# Fitting a nanobody to the strands of a YceI-like protein

A phenylalanine sits on a β-strand of our target, a lipid/polyisoprenoid-binding YceI-like domain-containing protein from a Flavobacteriaceae bacterium. The site around it mixes leucine, isoleucine, valine and glycine with several charged residues. Our binder is a nanobody, and each round tests mutations against the baseline, the best design so far. The structures here are all computed models, so every change in binding is a prediction rather than a measurement.

Target sequence: MKKTLLFTLLISVNLCSQEFWEIDSNSSFIKYSGNHFLHNWDAQNDEISGLLNIENGTIDNVGVIAKVKDFNSGNSSLDSNAMRVVEALQYPNVIFRSSLIEQNDDRVYLEGVLEFHGIKQNLKVEGKIESLEDQIKINMDFIIKLSDFEIKRPSLLFRKVEDEILVEINLNFDPA

Starting nanobody: EVQLVESGGGLVQAGGSLRLSCVASGITISKAITAWYRQPPGNERDWVATIYGDDTQYADSVKGRFTVSRDNAKNTLYLQMNSLEPEDTATYYCWDLLRDIWGQGTLVTVSS

This is the structural model for those sequences.
Amino acid sequence: MKKTLLFTLLISVNLCSQEFWEIDSNSSFIKYSGNHFLHNWDAQNDEISGLLNIENGTIDNVGVIAKVKDFNSGNSSLDSNAMRVVEALQYPNVIFRSSLIEQNDDRVYLEGVLEFHGIKQNLKVEGKIESLEDQIKINMDFIIKLSDFEIKRPSLLFRKVEDEILVEINLNFDPA
Amino acid sequence: EVQLVESGGGLVQAGGSLRLSCVASGITISKAITAWYRQPPGNERDWVATIYGDDTQYADSVKGRFTVSRDNAKNTLYLQMNSLEPEDTATYYCWDLLRDIWGQGTLVTVSS
Repeated sequence: MKKTLLFTLLISVNLCSQEFWEIDSNSSFIKYSGNHFLHNWDAQNDEISGLLNIENGTIDNVGVIAKVKDFNSGNSSLDSNAMRVVEALQYPNVIFRSSLIEQNDDRVYLEGVLEFHGIKQNLKVEGKIESLEDQIKINMDFIIKLSDFEIKRPSLLFRKVEDEILVEINLNFDPA
Repeated sequence: EVQLVESGGGLVQAGGSLRLSCVASGITISKAITAWYRQPPGNERDWVATIYGDDTQYADSVKGRFTVSRDNAKNTLYLQMNSLEPEDTATYYCWDLLRDIWGQGTLVTVSS
């Protein structure tokens, strides 16, 4: 064998810096808040799955998935009605996938696609990020509109639920 | 470049079994969030199952009949389909969440 195989050793290796980090579901949540003339409510999901990709020391992309059924308002009738309204049997997942991530000190800007109720919508959000040796924390607040996801807004006492839903995201990532 | 290639589809009798494979290149399947979707003829793609680490999730229509798994050494995702019904007839796709990459699909036809 000639020395031609040595070229492969030089190329392969430690020059590709790609790391994956996983959501810690025990410390992560997504919370939404809805409003109606007579009643406000919130629901929280603590069963979040997700992956964060770091390439050459910078966050390259993020993917997050959660089940609609895992949102809990503390009211089983409300949760059951919410699942029917968003057709959770047919569209059981809420999925976000980033297309652009920009970090500036403790701030992060995300662009990506949110899929909910079988509808994909572009999402542009800003939040806070904290990078520690063994943890990355991302916190964001933003608004979505139910009409953008083709959800028929339910009525109570002849008044519809407000179209705007406030979403609060708290995600903790650990090295995979 | 990331590639997902499905195989294992075919014609099967109702009540039968099939195992689908999705071979990945350009990603490490053990660290990915991946899913199986299916598209019945003339219909939209429907979610079937997701695997991430040891966590698996299934659509209600396939719970107890389908099992998703992977072989890390072969960088391959599997879908074991048992007790097949004619309504399971579809083109089955594997999908990588982070990169939004789909395979070409493999057709499963379940005859009555």

Residues are numbered sequentially along each chain, not by an antibody scheme. At the start, the nanobody's CDR1 loop meets the target through K31 and I33, CDR2 through Y52 and Q57, and CDR3 through W95, L97, L98 and D100. Its framework contributes W47, which lies against target P92 and N93.

## The loops around target L51

What happens with I33P/L98W? Binder I33 rests on target G50, L51 and I65, while binder L98 sits against target F20, L51, N61 and V62. Predicted binding is much weaker, and the nanobody can no longer be placed reliably. Proline may distort the backbone and tryptophan may crowd its neighbours, but this round cannot separate the two.

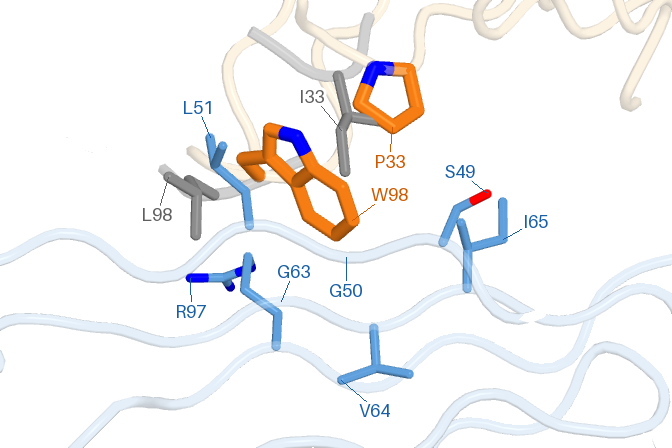
I33P/L98W near target G50, L51 and I65, with old side chains in gray, new ones in orange and target residues in blue. The close-ups each come from a single predicted structure, whose polar contacts are dashed; the text goes by what most predictions agree on, which may be fewer bonds.

How does L98V fare, shortening the CDR3 side chain that touches target F20 and L51? It makes predicted binding far weaker, with no dependable model of the complex. Valine is still hydrophobic, but it is a carbon smaller and branches closer to the backbone, so it probably cannot reach the surface that leucine covers.

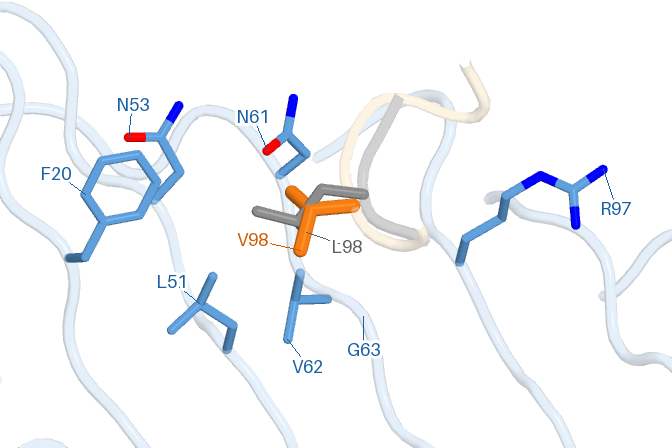
L98V beside target F20, L51, N61 and V62.

What about Y52K in CDR2, where the tyrosine hydrogen-bonds to target E22 and lies against both E22 and L51? Predicted binding is stronger, and Y52K joins the baseline. The lysine only grazes target E22, I23 and S49, while binder L97 picks up a contact with target V64. Such light contacts do not fully explain the gain, though a positive charge near the acidic E22 may help even without a direct bond.

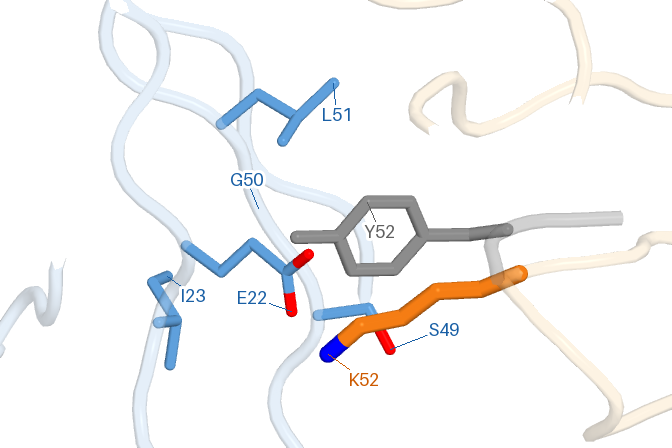
Y52K with target E22, I23, S49 and L51.

## The CDR3 leucines

Does it matter if binder L97, which lies across target G63, V64 and I65, becomes methionine? With L97M, predicted binding is much weaker, and no trustworthy bound arrangement emerges. Glycine has no side chain, so target G63 plausibly leaves a shallow hollow. Leucine's compact fork may fill it better than methionine's longer, more flexible chain.

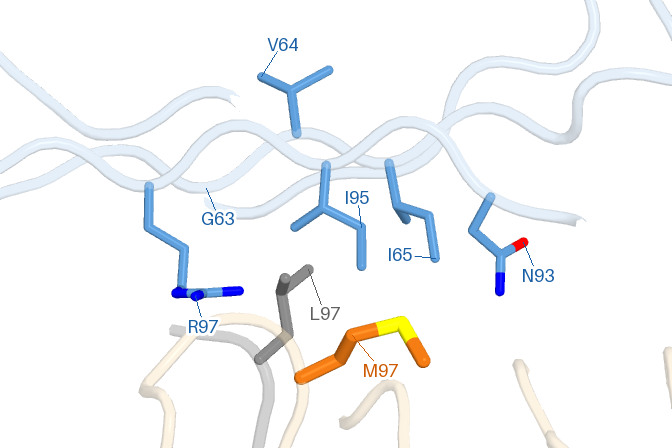
L97M against target G63, V64, I65 and I95.

What does swapping leucine for its isomer do in L98I? In this baseline, binder L98 touches target F20, L51, N61 and V62, and also makes a backbone hydrogen bond to N61. The result is far weaker predicted binding and an uncertain position on the target. Because the two side chains have the same atoms, shape is the likely cause: isoleucine, like valine, branches right beside the backbone.

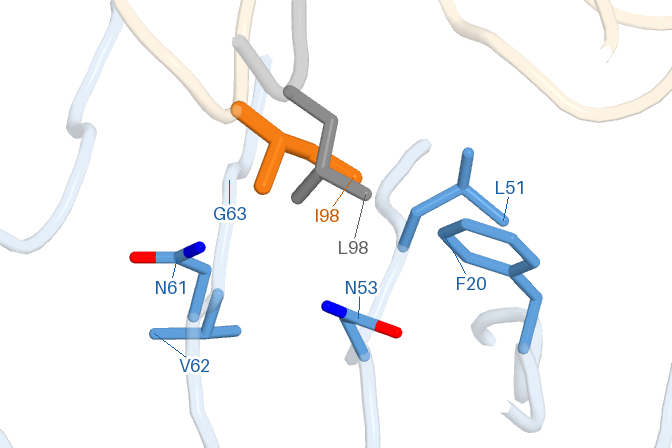
L98I among target F20, L51, N61 and V62.

How does the patch of target G63, V64 and I65 respond when L97F puts a ring in place of the leucine? Predicted binding becomes much weaker, leaving no reliable contacts to inspect. Phenylalanine offers more nonpolar surface, but its rigid ring may be too broad here. Together with the methionine result, this suggests that hydrophobicity alone is not enough at binder position 97.

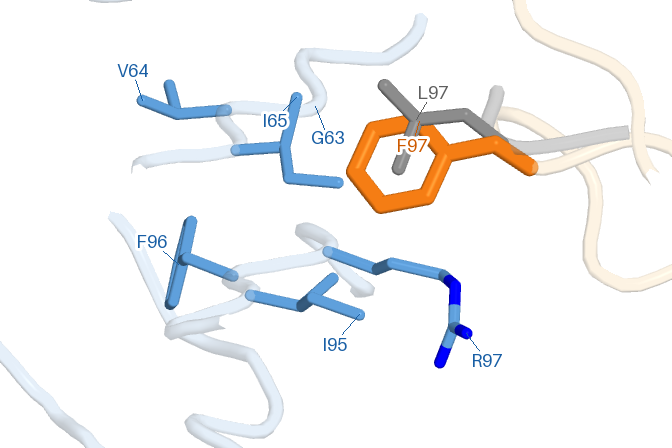
L97F near target G63, V64, I65 and I95.

## Charges in CDR2 and CDR3

What follows from G53D/Q57G in CDR2? Binder G53 has no consistent partner on the target, and binder Q57 leans on target K67. The pair gives far weaker predicted binding, and the complex cannot be modelled with confidence. The aspartate might be repelled by target E22, or glycine at position 57 might give up the K67 contact and loosen the loop. Either mutation, or both, could be responsible.

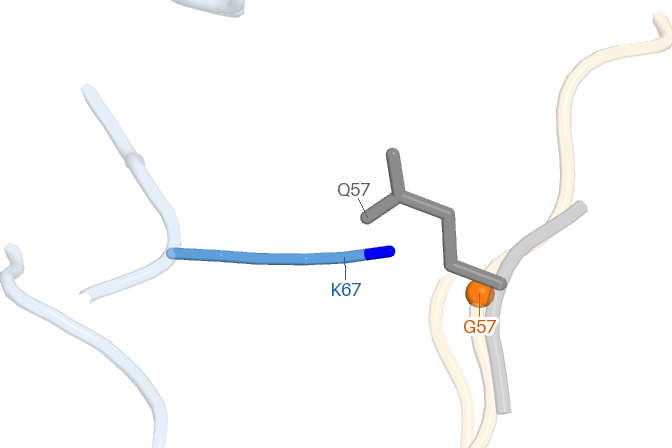
Q57G next to target K67.

What if both CDR3 leucines take on charges, as in L97E/L98K? Binder L97 covers target G63, V64 and I65, and its neighbour covers target F20, L51, N61 and V62. Predicted binding is much weaker, and the nanobody finds no clear seat. Burying a charge means stripping away its water, a cost that these uncharged target residues probably cannot repay.

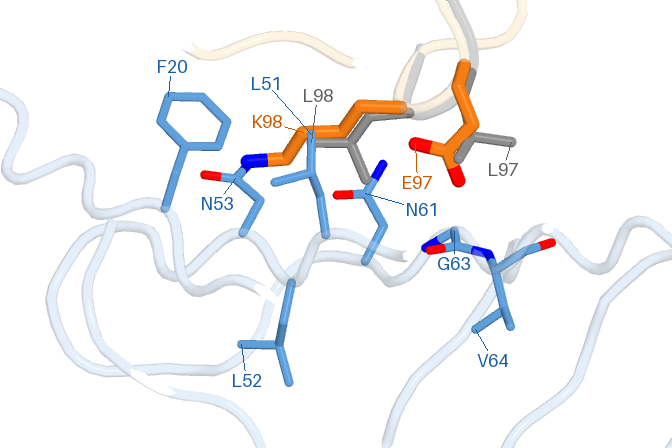
L97E/L98K overlaid on the baseline pose, with target F20, L51, G63 and V64.

And L98K alone, changing just the leucine beside target F20 and L51? This also leaves predicted binding far weaker, with the bound geometry in doubt. The lysine is therefore enough to cause a large loss without L97E, presumably because its charged tip is a poor match for a greasy surface.

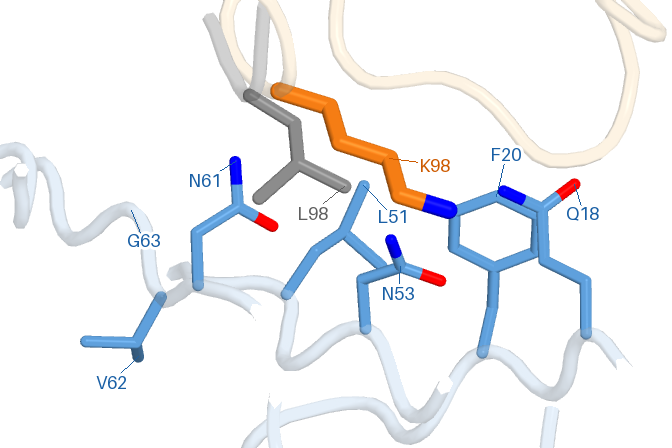
L98K overlaid on the baseline pose, with target F20, L51, N61 and V62.

How does the same lysine behave in L98K/D100Y? Besides the leucine on target F20 and L51, this replaces binder D100, which forms a salt bridge with target R97. Once more predicted binding is much weaker, and no convincing complex forms in the model. Tyrosine cannot supply the aspartate's negative charge, but since L98K is so damaging alone, we learn little about D100Y itself.

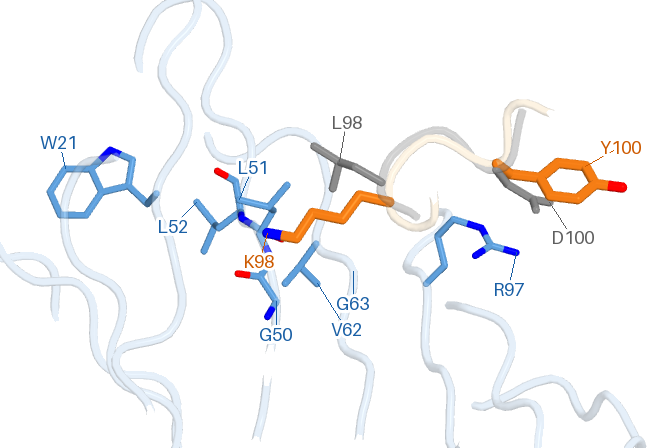
L98K/D100Y overlaid on the baseline pose, with target L51, V62, G63 and R97.

What does G53K do, adding a long, positive side chain where the binder's glycine makes no lasting contact? Predicted binding comes out stronger, so the baseline now carries Y52K/G53K. The new lysine brushes target E22, and binder K52 gains a hydrogen bond to target S49. Attraction to the glutamate is a reasonable explanation, perhaps helped by a small shift in the loop. It would also fit the loss seen with G53D/Q57G, though that pair did not isolate the aspartate.

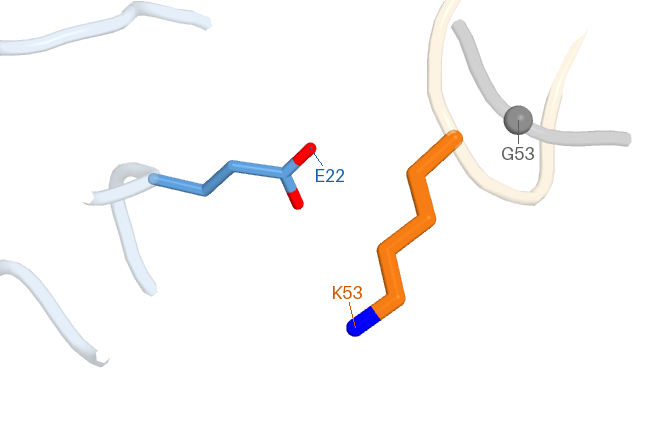
G53K beside target E22.

What happens to the pairing with target R97 when D100H replaces the binder's salt-bridging aspartate? Predicted binding is far weaker. The histidine still lies against the arginine, but the salt bridge is gone. Histidine is mostly uncharged at neutral pH, which suggests that the negative charge matters more here than simply touching the target.

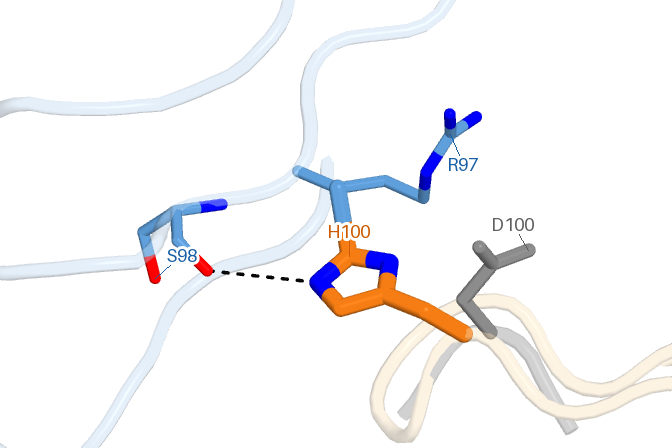
D100H with target R97 and S98.

How about D100I, a hydrophobic side chain in place of that same partner of target R97? The mutation makes predicted binding much weaker, and this time the nanobody's placement is unreliable too. Isoleucine could in principle lie along the arginine's carbon chain, but it offers nothing to the charged end. Both single mutations at position 100 thus point to the salt bridge.

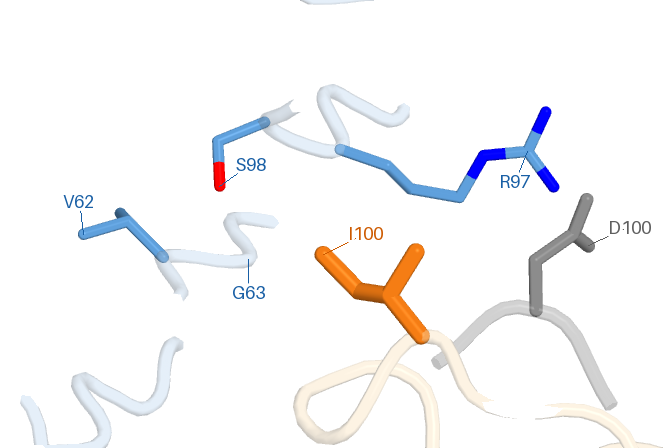
D100I near target V62, G63 and R97.

## From target F20 across to K67

What comes of L98Y, which swaps the leucine on target F20, L51, N61 and V62 for an aromatic residue? Predicted binding is far weaker, and the model is too uncertain to show whether the tyrosine meets F20. The ring is probably too bulky for the space. With shorter, differently branched and charged side chains also losing, this spot appears to select for leucine's particular shape.

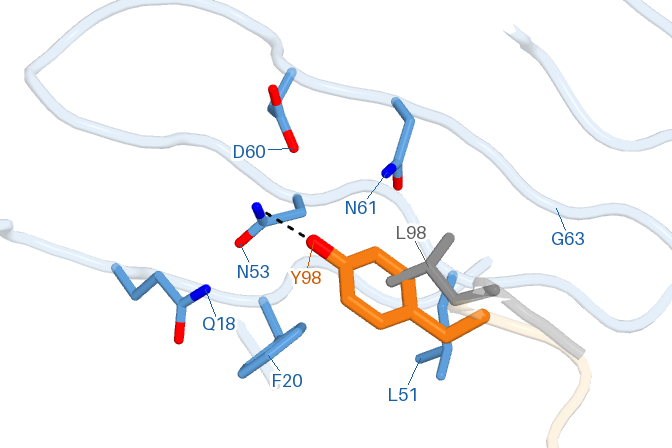
L98Y among target F20, L51, N53 and N61.

What is the effect of Q57D/R99T? Binder Q57 rests against target K67, while binder R99 in CDR3 only skims target Q18, N53 and R97. Predicted binding is stronger, and both mutations enter the baseline. D57 keeps the contact with target K67 and adds a salt bridge to it, and T99 retains just a light touch on target R97. The new charge pair may help, as may removing a positive charge from beside the target's arginine, but the credit cannot be divided.

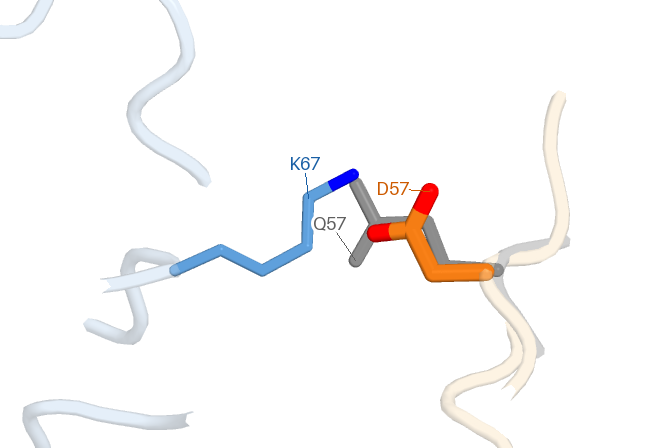
Q57D next to target K67.

How does CDR1 take I33S, given that the isoleucine now lies on target S49, G50 and L51? Predicted binding turns much weaker. The serine scarcely reaches target L51, and contacts disappear elsewhere, between binder E44 and target Y91 and between binder L97 and target V64. A small polar residue probably leaves a gap over G50, and the other losses suggest that I33 helps set how the whole nanobody sits.

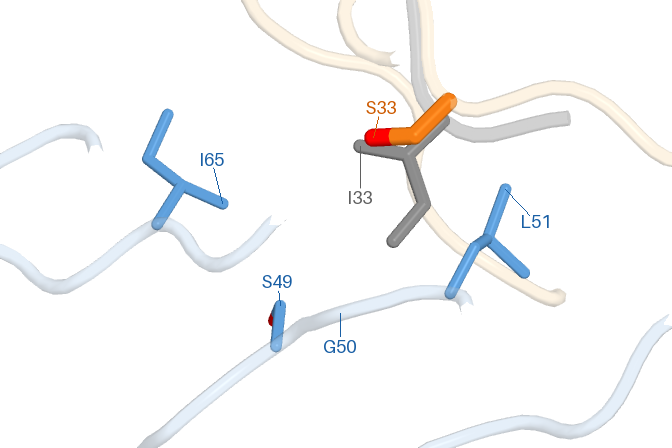
I33S against target S49, G50, L51 and I65.

What does D57I change, replacing the aspartate that is salt-bridged to target K67? Predicted binding is about the same, so the baseline keeps D57. The isoleucine still touches K67, without a salt bridge, and binder L97 loses its contact with target I65. Nonpolar contact along the lysine may make up for the lost charge pair, or that pair may contribute little. Either way, it would be hasty to attribute the Q57D/R99T gain to the salt bridge alone.

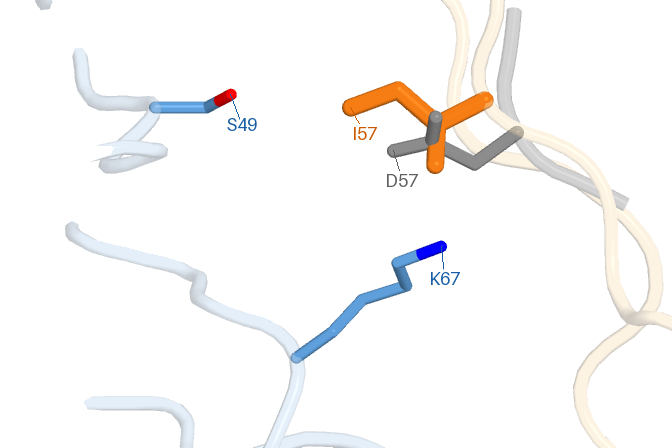
D57I with target S49 and K67.

## The whole interface

The best design carries Y52K/G53K/Q57D/R99T. Its predicted binding is much stronger than the starting nanobody's, and its interface is modelled with confidence.

Final nanobody: EVQLVESGGGLVQAGGSLRLSCVASGITISKAITAWYRQPPGNERDWVATIKKDDTDYADSVKGRFTVSRDNAKNTLYLQMNSLEPEDTATYYCWDLLTDIWGQGTLVTVSS

In this model, binder K52 rests on target S49, while binder K53, D57 and D100 form salt bridges with target E22, K67 and R97, respectively. In the framework, E44 hydrogen-bonds to target Y91, and K63 sits near target K69, a possible repulsion that no round tests.

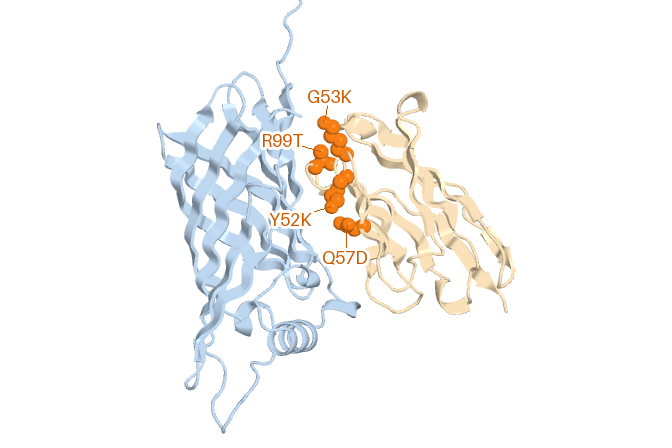
The final complex, with the target in pale blue, the binder in pale orange and side chains that differ from the start as orange spheres.

For this target, the predictions favor a closely fitted hydrophobic centre. That means isoleucine at binder position 33 over target G50 and L51, leucine at 97 across target G63, V64 and I65, and leucine at 98 against target F20 and L51. Binder W47 and W95 add contacts in both the starting and final models, though their importance is untested.

Around that centre, the predictions favor complementary charges: aspartate at binder position 100 for target R97, and lysines at 52 and 53 near target E22. Binder position 57 is more forgiving, taking either aspartate or isoleucine against target K67, while threonine at 99 is supported only as part of a pair.

The changes to avoid, on these predictions, are shrinking binder I33 to a small polar residue, neutralizing binder D100, and altering the size, branching or charge of the CDR3 leucines, even through swaps as mild-looking as L97M or L98I.